# Shaping an antibody Fv against a Nostocales plasmid stabilization protein

The target, a plasmid stabilization protein from Nostocales (residues unprefixed): MKYRVIILPVAKADMKTAAKWIRQNDSSEKAKAWVSEINKAIVTLSTFPARCALAPISDTFEEEIRQLLYGQGRGIYRILFTIQDETVVVLRVLHSARDIDSEF

The starting Fv (H: for heavy, L: for light, each chain numbered sequentially): VH: QVQLQESGPGLVKPSQTLSLTCSFSGFSRSTKSPVLGWIRQPSGKGLEWLAHIQHSWSTKYNPSLKSRLTISKDTSKNQVSLKITSVTAADTAVYFCARHRFFIENFVSWGQGTLVTVSS VL: DIQMTQSTSSLSASVGDRVTITCRASQSIDGQLNWYQQKPGKAVKLLIYWAYALRSGVPSRFSGSGSGTDYTLTISSLQQEDFATYFCQQGNSTPLTFGQGTKLEIK

In silico complex, binder last:
């Protein structure tokens, strides 16, 4: 079964913030590569999105909130999403060091 | 399969406080209650969002009525309540309880509604 | 506050017709548009969210489209059970606001 993937405006803003941080603290080339790769990771949620584990914050919500981890080392991001009907809704894209509770 | 049922007084006199209760059951996660909100519909008119209570127990109110509205939640009774103070005839409406989808900002399940008439 | 306008309050059509109901927001809502069906004596039903995403259990003859400020609900082949009032609602910002409704009457 193939799911439609929707990225919420706040998640798009998260991605822009992350890209800006990488550009300022690394390089434009790495920021551009990161944007390309994070979008590819998000697209993989169109198939078997339930393979991704529940995020820790999921217990505070009625909805099941899942996470897909992207990156390596200190550059790991959480792609937080929910599955509704035949749609994946990407809620946030947060650096793994961020306190998820404060961001929701 | 969340089931919602509104309960209200039917008739309220002007200047009094209108109290409504929404009882809920059938939610899929036994340790979590649904996020609920209130919407009203005056006779022959459109729908007006009033309030909802978020997962963090924080409240959101329609600013046009905010000073008169209080929403509260009692998870031990599986109930969400709404109070509207100082009612007038303009508050005559069918009042709906609805399950709020916090992230998408829609109302995925609705109760049948309860009519409240404000009259002398 | 974002005002939602459904320019048609009442619409008559026959079974089998293609019906389009429109909704306009007073400012861009970035696709955050929901459609509801209301029948007398029945609970209000969510049909479409995020402008085009079909709620599970809703017939495929229902579809949604639009962007920015202009949105539409389409019923590709009207059925007897589709007689109802249809409301749009924006989820972009609080206060959450609804259109005034379009009553679909079957000839």

All structures and binding effects here are computed predictions, not laboratory measurements.

## The light chain beside target R4 and P9

Trial 1 combines L:D30S and L:Y52S, and predicted binding stays about where it was. L:D30 only grazes target P9, and the serine replacing it finds no lasting partner. At position 52 in CDR-L2, a ring lying against target R4 gives way to a small hydroxyl side chain that hydrogen bonds to it. The starting design remains the parent, the best design so far and the base for the next trial.

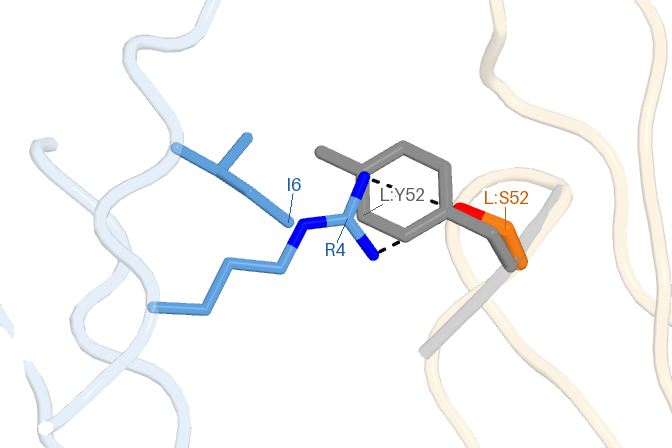
L:Y52S beside target R4 and I6, with the old side chain gray, the new one orange and target residues blue. Dashes in these pictures mark polar contacts in a single prediction; the description keeps to bonds found in a majority of the models.

In trial 2, L:Q32Y is predicted to be favorable for binding. The CDR-L1 glutamine hardly reaches target P9, whereas tyrosine rests against it. Aromatic rings pair well with the nonpolar ring of proline, which plausibly explains the gain. L:D30 also settles against P9, and H:I104 picks up target V89. This variant becomes the parent.

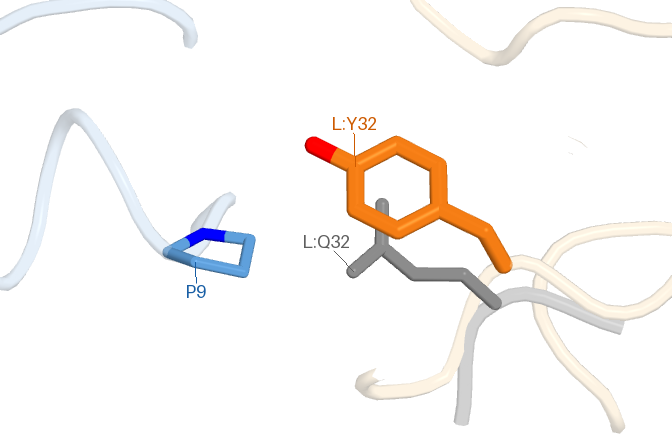
L:Q32Y beside target P9.

Under trial 3's L:D30E and L:Y52S, the interface is expected to become weaker. Glutamate lies against target P9 just as aspartate did, while serine again trades ring packing on R4 for a hydrogen bond. Farther away, H:I104 leaves target V89 for Q84. Lost nonpolar contact may be the cost, although this pair alone cannot show which substitution is responsible. Neither is kept.

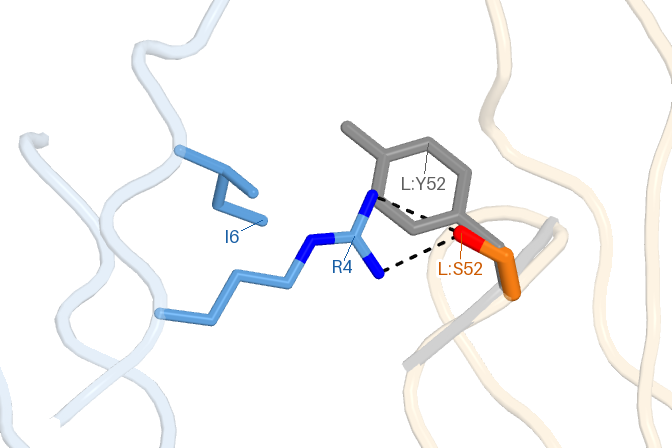
L:Y52S with target R4 and I6.

## Polar contacts around target E62 and D85

Introducing H:K32H and L:R55K in trial 4 lowers predicted affinity. The histidine keeps the lysine's hydrogen bond to the backbone of target D59 and adds one to that of F61, but gives up contact with E62. L:R55 forms a salt bridge with target D85, which lysine scarcely reaches, so preserving the charge does not preserve arginine's length and forked tip. H:I104 also loses V89, and the parent stands.

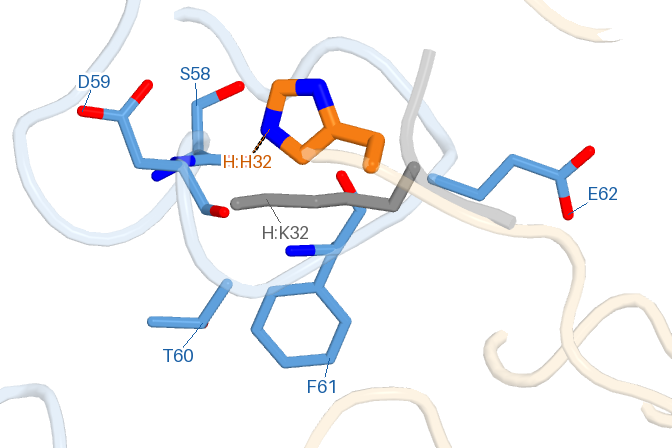
H:K32H among target S58, D59, T60, F61 and E62.

Trial 5 models H:P34N with H:R101E, and the pair appears to impair binding. Replacing the proline allows a hydrogen bond from the binder's backbone to target E62. H:E101 keeps the arginine's contacts with target Q84 but puts a negative charge near E63. The salt bridge from H:R99 to E62 disappears, as does H:K32's packing against F61. Repulsion at this acidic patch is a likely contributor, and both substitutions are dropped.

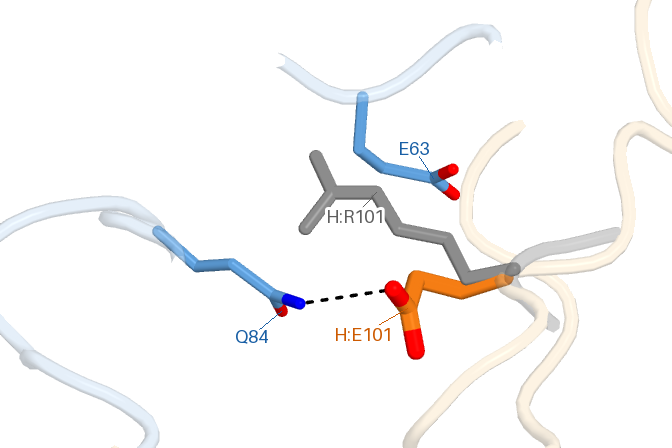
H:R101E near target E63 and Q84.

## CDR-L2 and the adjoining framework

With L:Y49S and L:Y52D in trial 6, predicted binding goes down sharply. L:Y49, though a framework residue, hydrogen bonds to target D85 and the backbone of Q84, and leans on D85. The much shorter serine does none of this. L:D52 gains a salt bridge with target R4, but the Fv shifts and H:F103 comes away from F61, E63 and I65. New contacts elsewhere apparently cannot compensate, and the parent is unchanged.

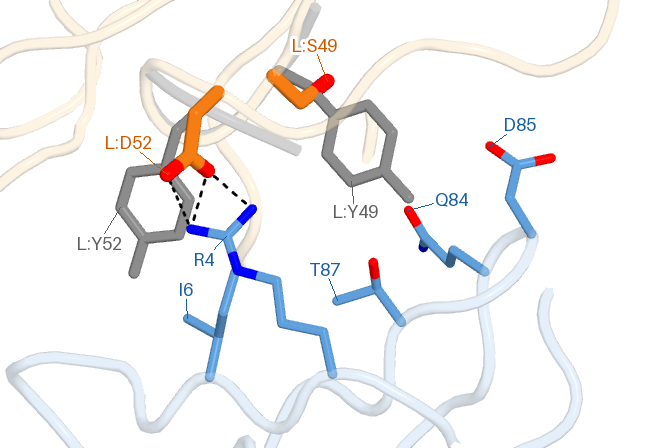
L:Y49S and L:Y52D with target R4, I6, Q84, D85 and T87.

L:Y52S on its own, in trial 7, is unfavorable for binding in the model. Serine hydrogen bonds to target R4 through both side chain and backbone, and H:R29 gains polar contacts with S58 and D59. However, the ring against R4 is gone, along with the contact between H:I104 and V89. That V89 contact only arrived in trial 2, which may be why the same serine was tolerated in trial 1. The tyrosine stays.

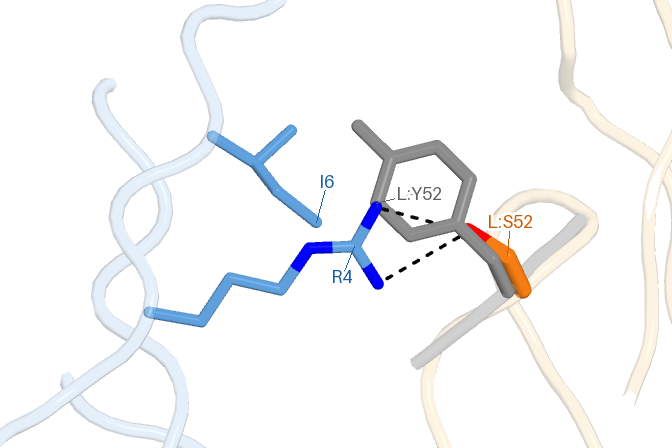
L:Y52S next to target R4 and I6.

Under L:Y49K and L:R55K in trial 8, the modeled interface becomes far weaker. L:K49 hydrogen bonds to target Q84, but neither lysine holds D85, despite the opposite charges. The Fv shifts, H:F103 loses target F61 and I65, and H:I104 loses V89. Together with trial 6, this suggests that L:Y49 helps seat the whole binder, although neither trial changes it alone. The pair is discarded.

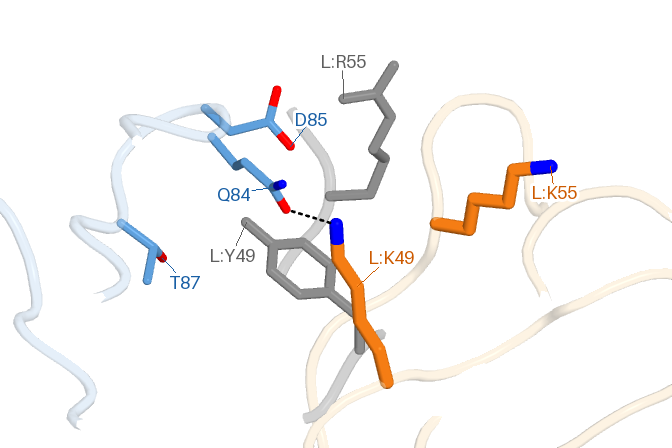
L:Y49K and L:R55K with target Q84, D85 and T87.

## The rim near target F61, E62 and P9

Introducing H:H55L in trial 9 lowers the computed affinity. The CDR-H2 histidine lies against target F61, while leucine makes no persistent contact, so a more hydrophobic side chain does not automatically engage a nearby phenylalanine. CDR-H3 contacts change too: H:R101 gains a salt bridge with target E63, and H:I104 moves from V89 to Q84. Either the local loss or this rearrangement could matter. The parent keeps its histidine.

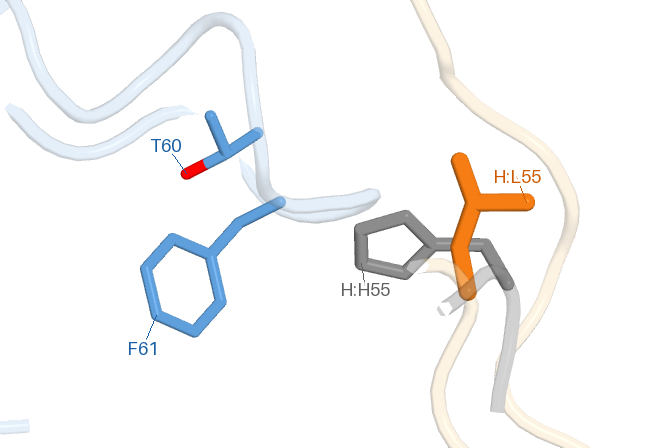
H:H55L near target T60 and F61.

Modeled in trial 10 are H:S33K and L:D30E, which appear to enhance binding. Their own contacts do not explain it: H:K33 only brushes target E62, as serine did, and L:E30 still rests on P9. The differences lie elsewhere, with H:K32 gaining hydrogen bonds to the backbones of target S58 and F61, and H:R101 exchanging its hydrogen bond to Q84 for a salt bridge with E62. A better hold on this acidic stretch may account for the gain. Both substitutions enter the parent.

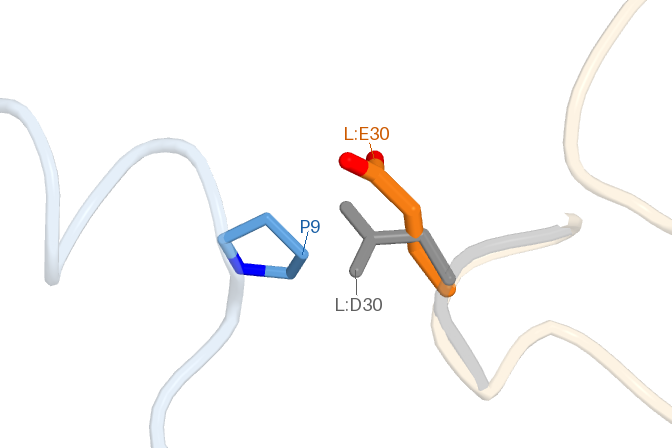
L:D30E beside target P9.

Trial 11 brings H:T59K, and predicted binding stays put. Neither threonine nor lysine at this CDR-H2 position keeps in touch with the target, so the added charge has no direct partner. H:R101 loses its salt bridge to target E62 without an evident penalty, suggesting that this bridge is not decisive by itself. The substitution is not carried forward.

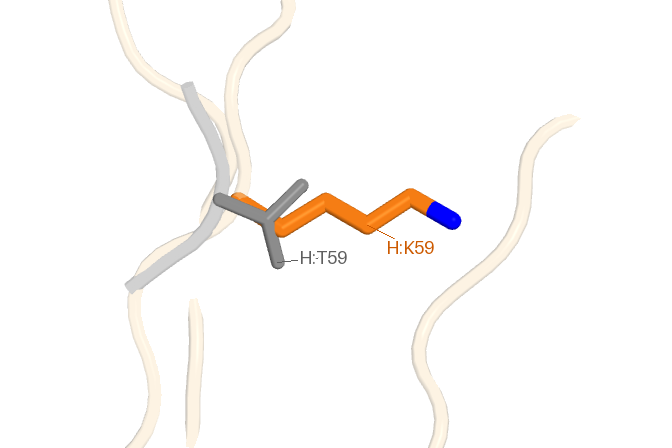
H:T59K, with no target residue close enough to draw.

H:P34I, in trial 12, is computed to be neutral for binding. Isoleucine, like proline, only skims target E62. Around it, CDR-H1 redistributes its contacts: H:K32 lets go of target S58 and F61, while H:K33 engages D59 and H:R29 forms a salt bridge with E64. These gains and losses may roughly cancel, and the parent retains proline.

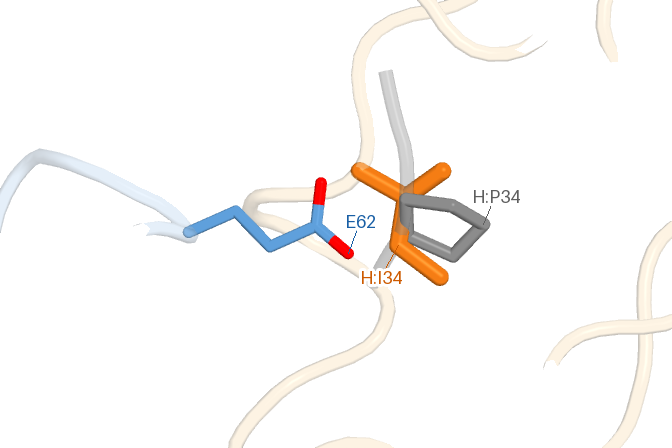
H:P34I beside target E62.

## CDR-H3 and its neighboring loops

Under trial 13's H:F27Y and H:R99K, the interface is predicted to weaken. Tyrosine loses the phenylalanine's marginal contact with target E62, while lysine preserves the arginine's salt bridge to it. The surrounding network loosens, however: H:K32 loses its hydrogen bonds to the S58 and F61 backbones, and H:R101 returns from E62 to Q84. Arginine may organize this region better than lysine, but the tyrosine could also be responsible. Neither is adopted.

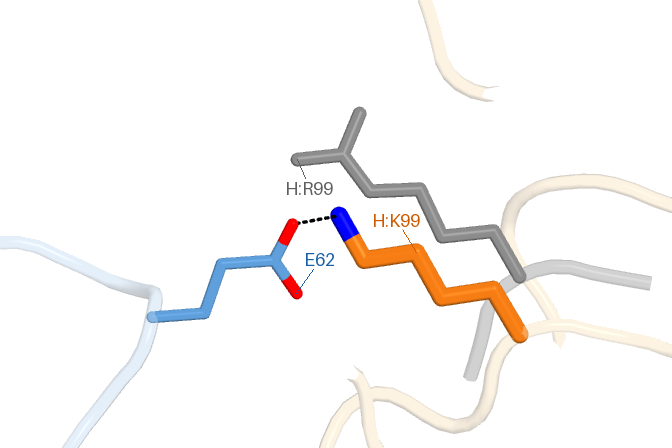
H:R99K beside target E62.

Introducing H:F102K and H:I104L in trial 14 raises predicted affinity. Lysine keeps both the packing against target F61 and the hydrogen bond from its own backbone to E63. Its methylene chain may stand in for the ring while its charge suits the acidic surroundings. Leucine contacts target V89, as isoleucine did, with different branching. In the light chain, L:Y49 now also lies against target T87 and L:A53 against R4, suggesting a closer overall fit. The credit belongs to the pair, which joins the parent.

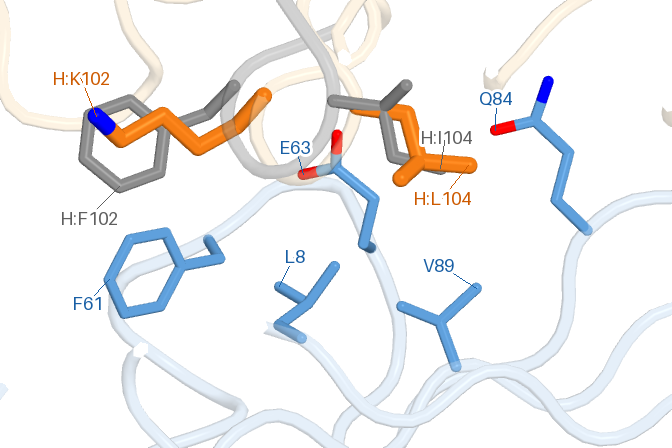
H:F102K and H:I104L with target L8, F61, E63, Q84 and V89.

Trial 15 models H:H55N, which appears to leave binding unaffected. Asparagine gives up the histidine's contact with target F61, as leucine did in trial 9, but this time neighboring H:Q54 gains a hydrogen bond to the backbone of T60. That bond, or the different parent, may make the histidine dispensable here. With no gain, the parent stays as it is.

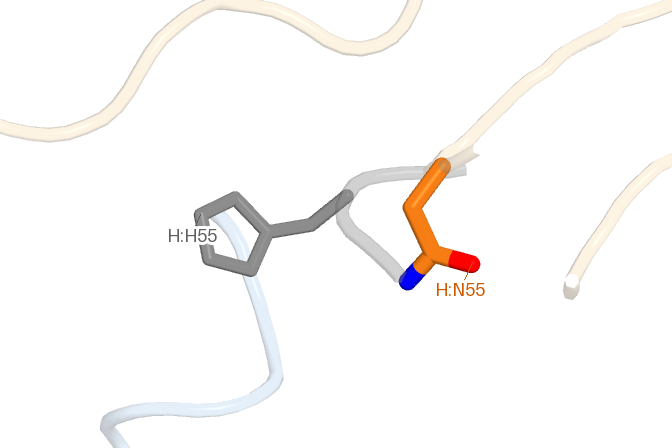
H:H55N, with the old binder laid onto the new pose and no target residue close enough to draw.

With H:K33L in trial 16, computed binding holds steady. Both side chains make only glancing contact with target E62, and the other contacts are unchanged. A positive charge therefore seems unnecessary at this position, which cautions against crediting trial 10 to simple attraction between this lysine and the target. The parent keeps H:K33.

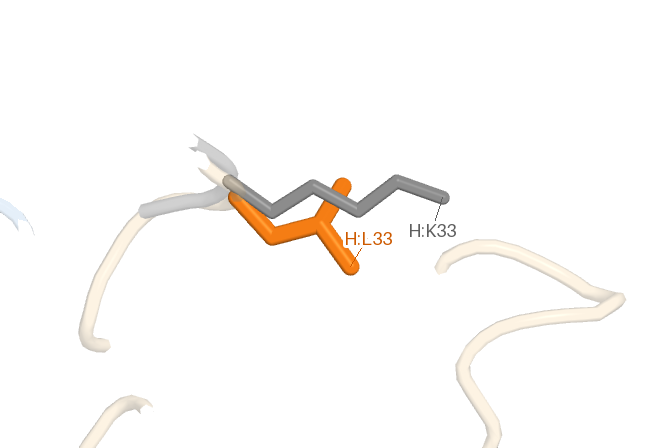
H:K33L, with no target residue near enough to show.

In trial 17, H:R99Y with H:F103V is predicted to be strongly unfavorable for binding. Tyrosine forfeits the salt bridge to target E62. H:F103 spans target F61, E63, I65, T82, L91 and F104, whereas the smaller valine picks up V89 but no longer reaches F61, I65 or F104. H:K32 also loses its hold on S58, F61 and E62. Charge pairing and hydrophobic filling suffer together, so their shares cannot be separated. Neither substitution is kept.

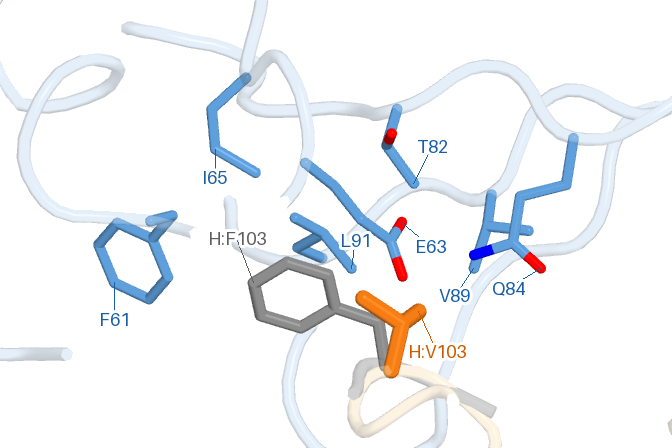
H:F103V among target F61, E63, I65, T82, Q84, V89 and L91.

## The interface as a whole

The best design is the one from trial 14, carrying H:S33K, H:F102K, H:I104L, L:D30E and L:Q32Y. It is predicted to bind far better than the starting Fv, and its interface is modeled with confidence.

Its sequence: VH: QVQLQESGPGLVKPSQTLSLTCSFSGFSRSTKKPVLGWIRQPSGKGLEWLAHIQHSWSTKYNPSLKSRLTISKDTSKNQVSLKITSVTAADTAVYFCARHRKFLENFVSWGQGTLVTVSS VL: DIQMTQSTSSLSASVGDRVTITCRASQSIEGYLNWYQQKPGKAVKLLIYWAYALRSGVPSRFSGSGSGTDYTLTISSLQQEDFATYFCQQGNSTPLTFGQGTKLEIK

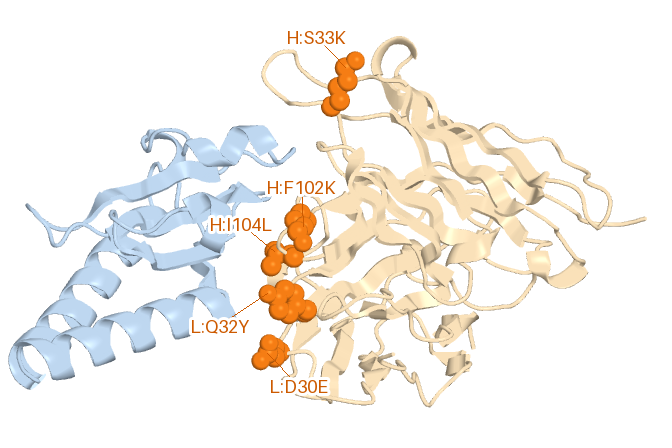
The final complex, with the target pale blue, the binder pale orange and side chains that differ from the start as orange spheres.

On the heavy chain, the predictions favor a large aromatic at H:103 covering the hydrophobic patch around target F61, I65 and L91, with an aliphatic side chain at H:104 against V89. For the acidic stretch beside it they favor long, basic side chains: H:R99 and H:R101 paired with E62, H:K32 reaching the target's backbone, and H:K102 lying along F61.

On the light chain, they favor aromatic packing, with L:Y32 on target P9, L:Y52 on R4 and the unvaried L:W50 across I6, L8 and P9. L:Y32 is the only gain traced to a single substitution. Target Q84 and D85 are best served by L:Y49 and L:R55, supported by hydrogen bonds from L:S56.

The modeled results argue against placing an acid near target E63, shrinking the aromatics at H:103, L:49 or L:52, and assuming that lysine can replace a salt-bridging arginine, though much of that evidence comes from paired substitutions. H:33, H:34 and H:59 each tolerate the single substitution tried. Across the interface, the predictions favor preserving existing packing over trading it for a new hydrogen bond or salt bridge.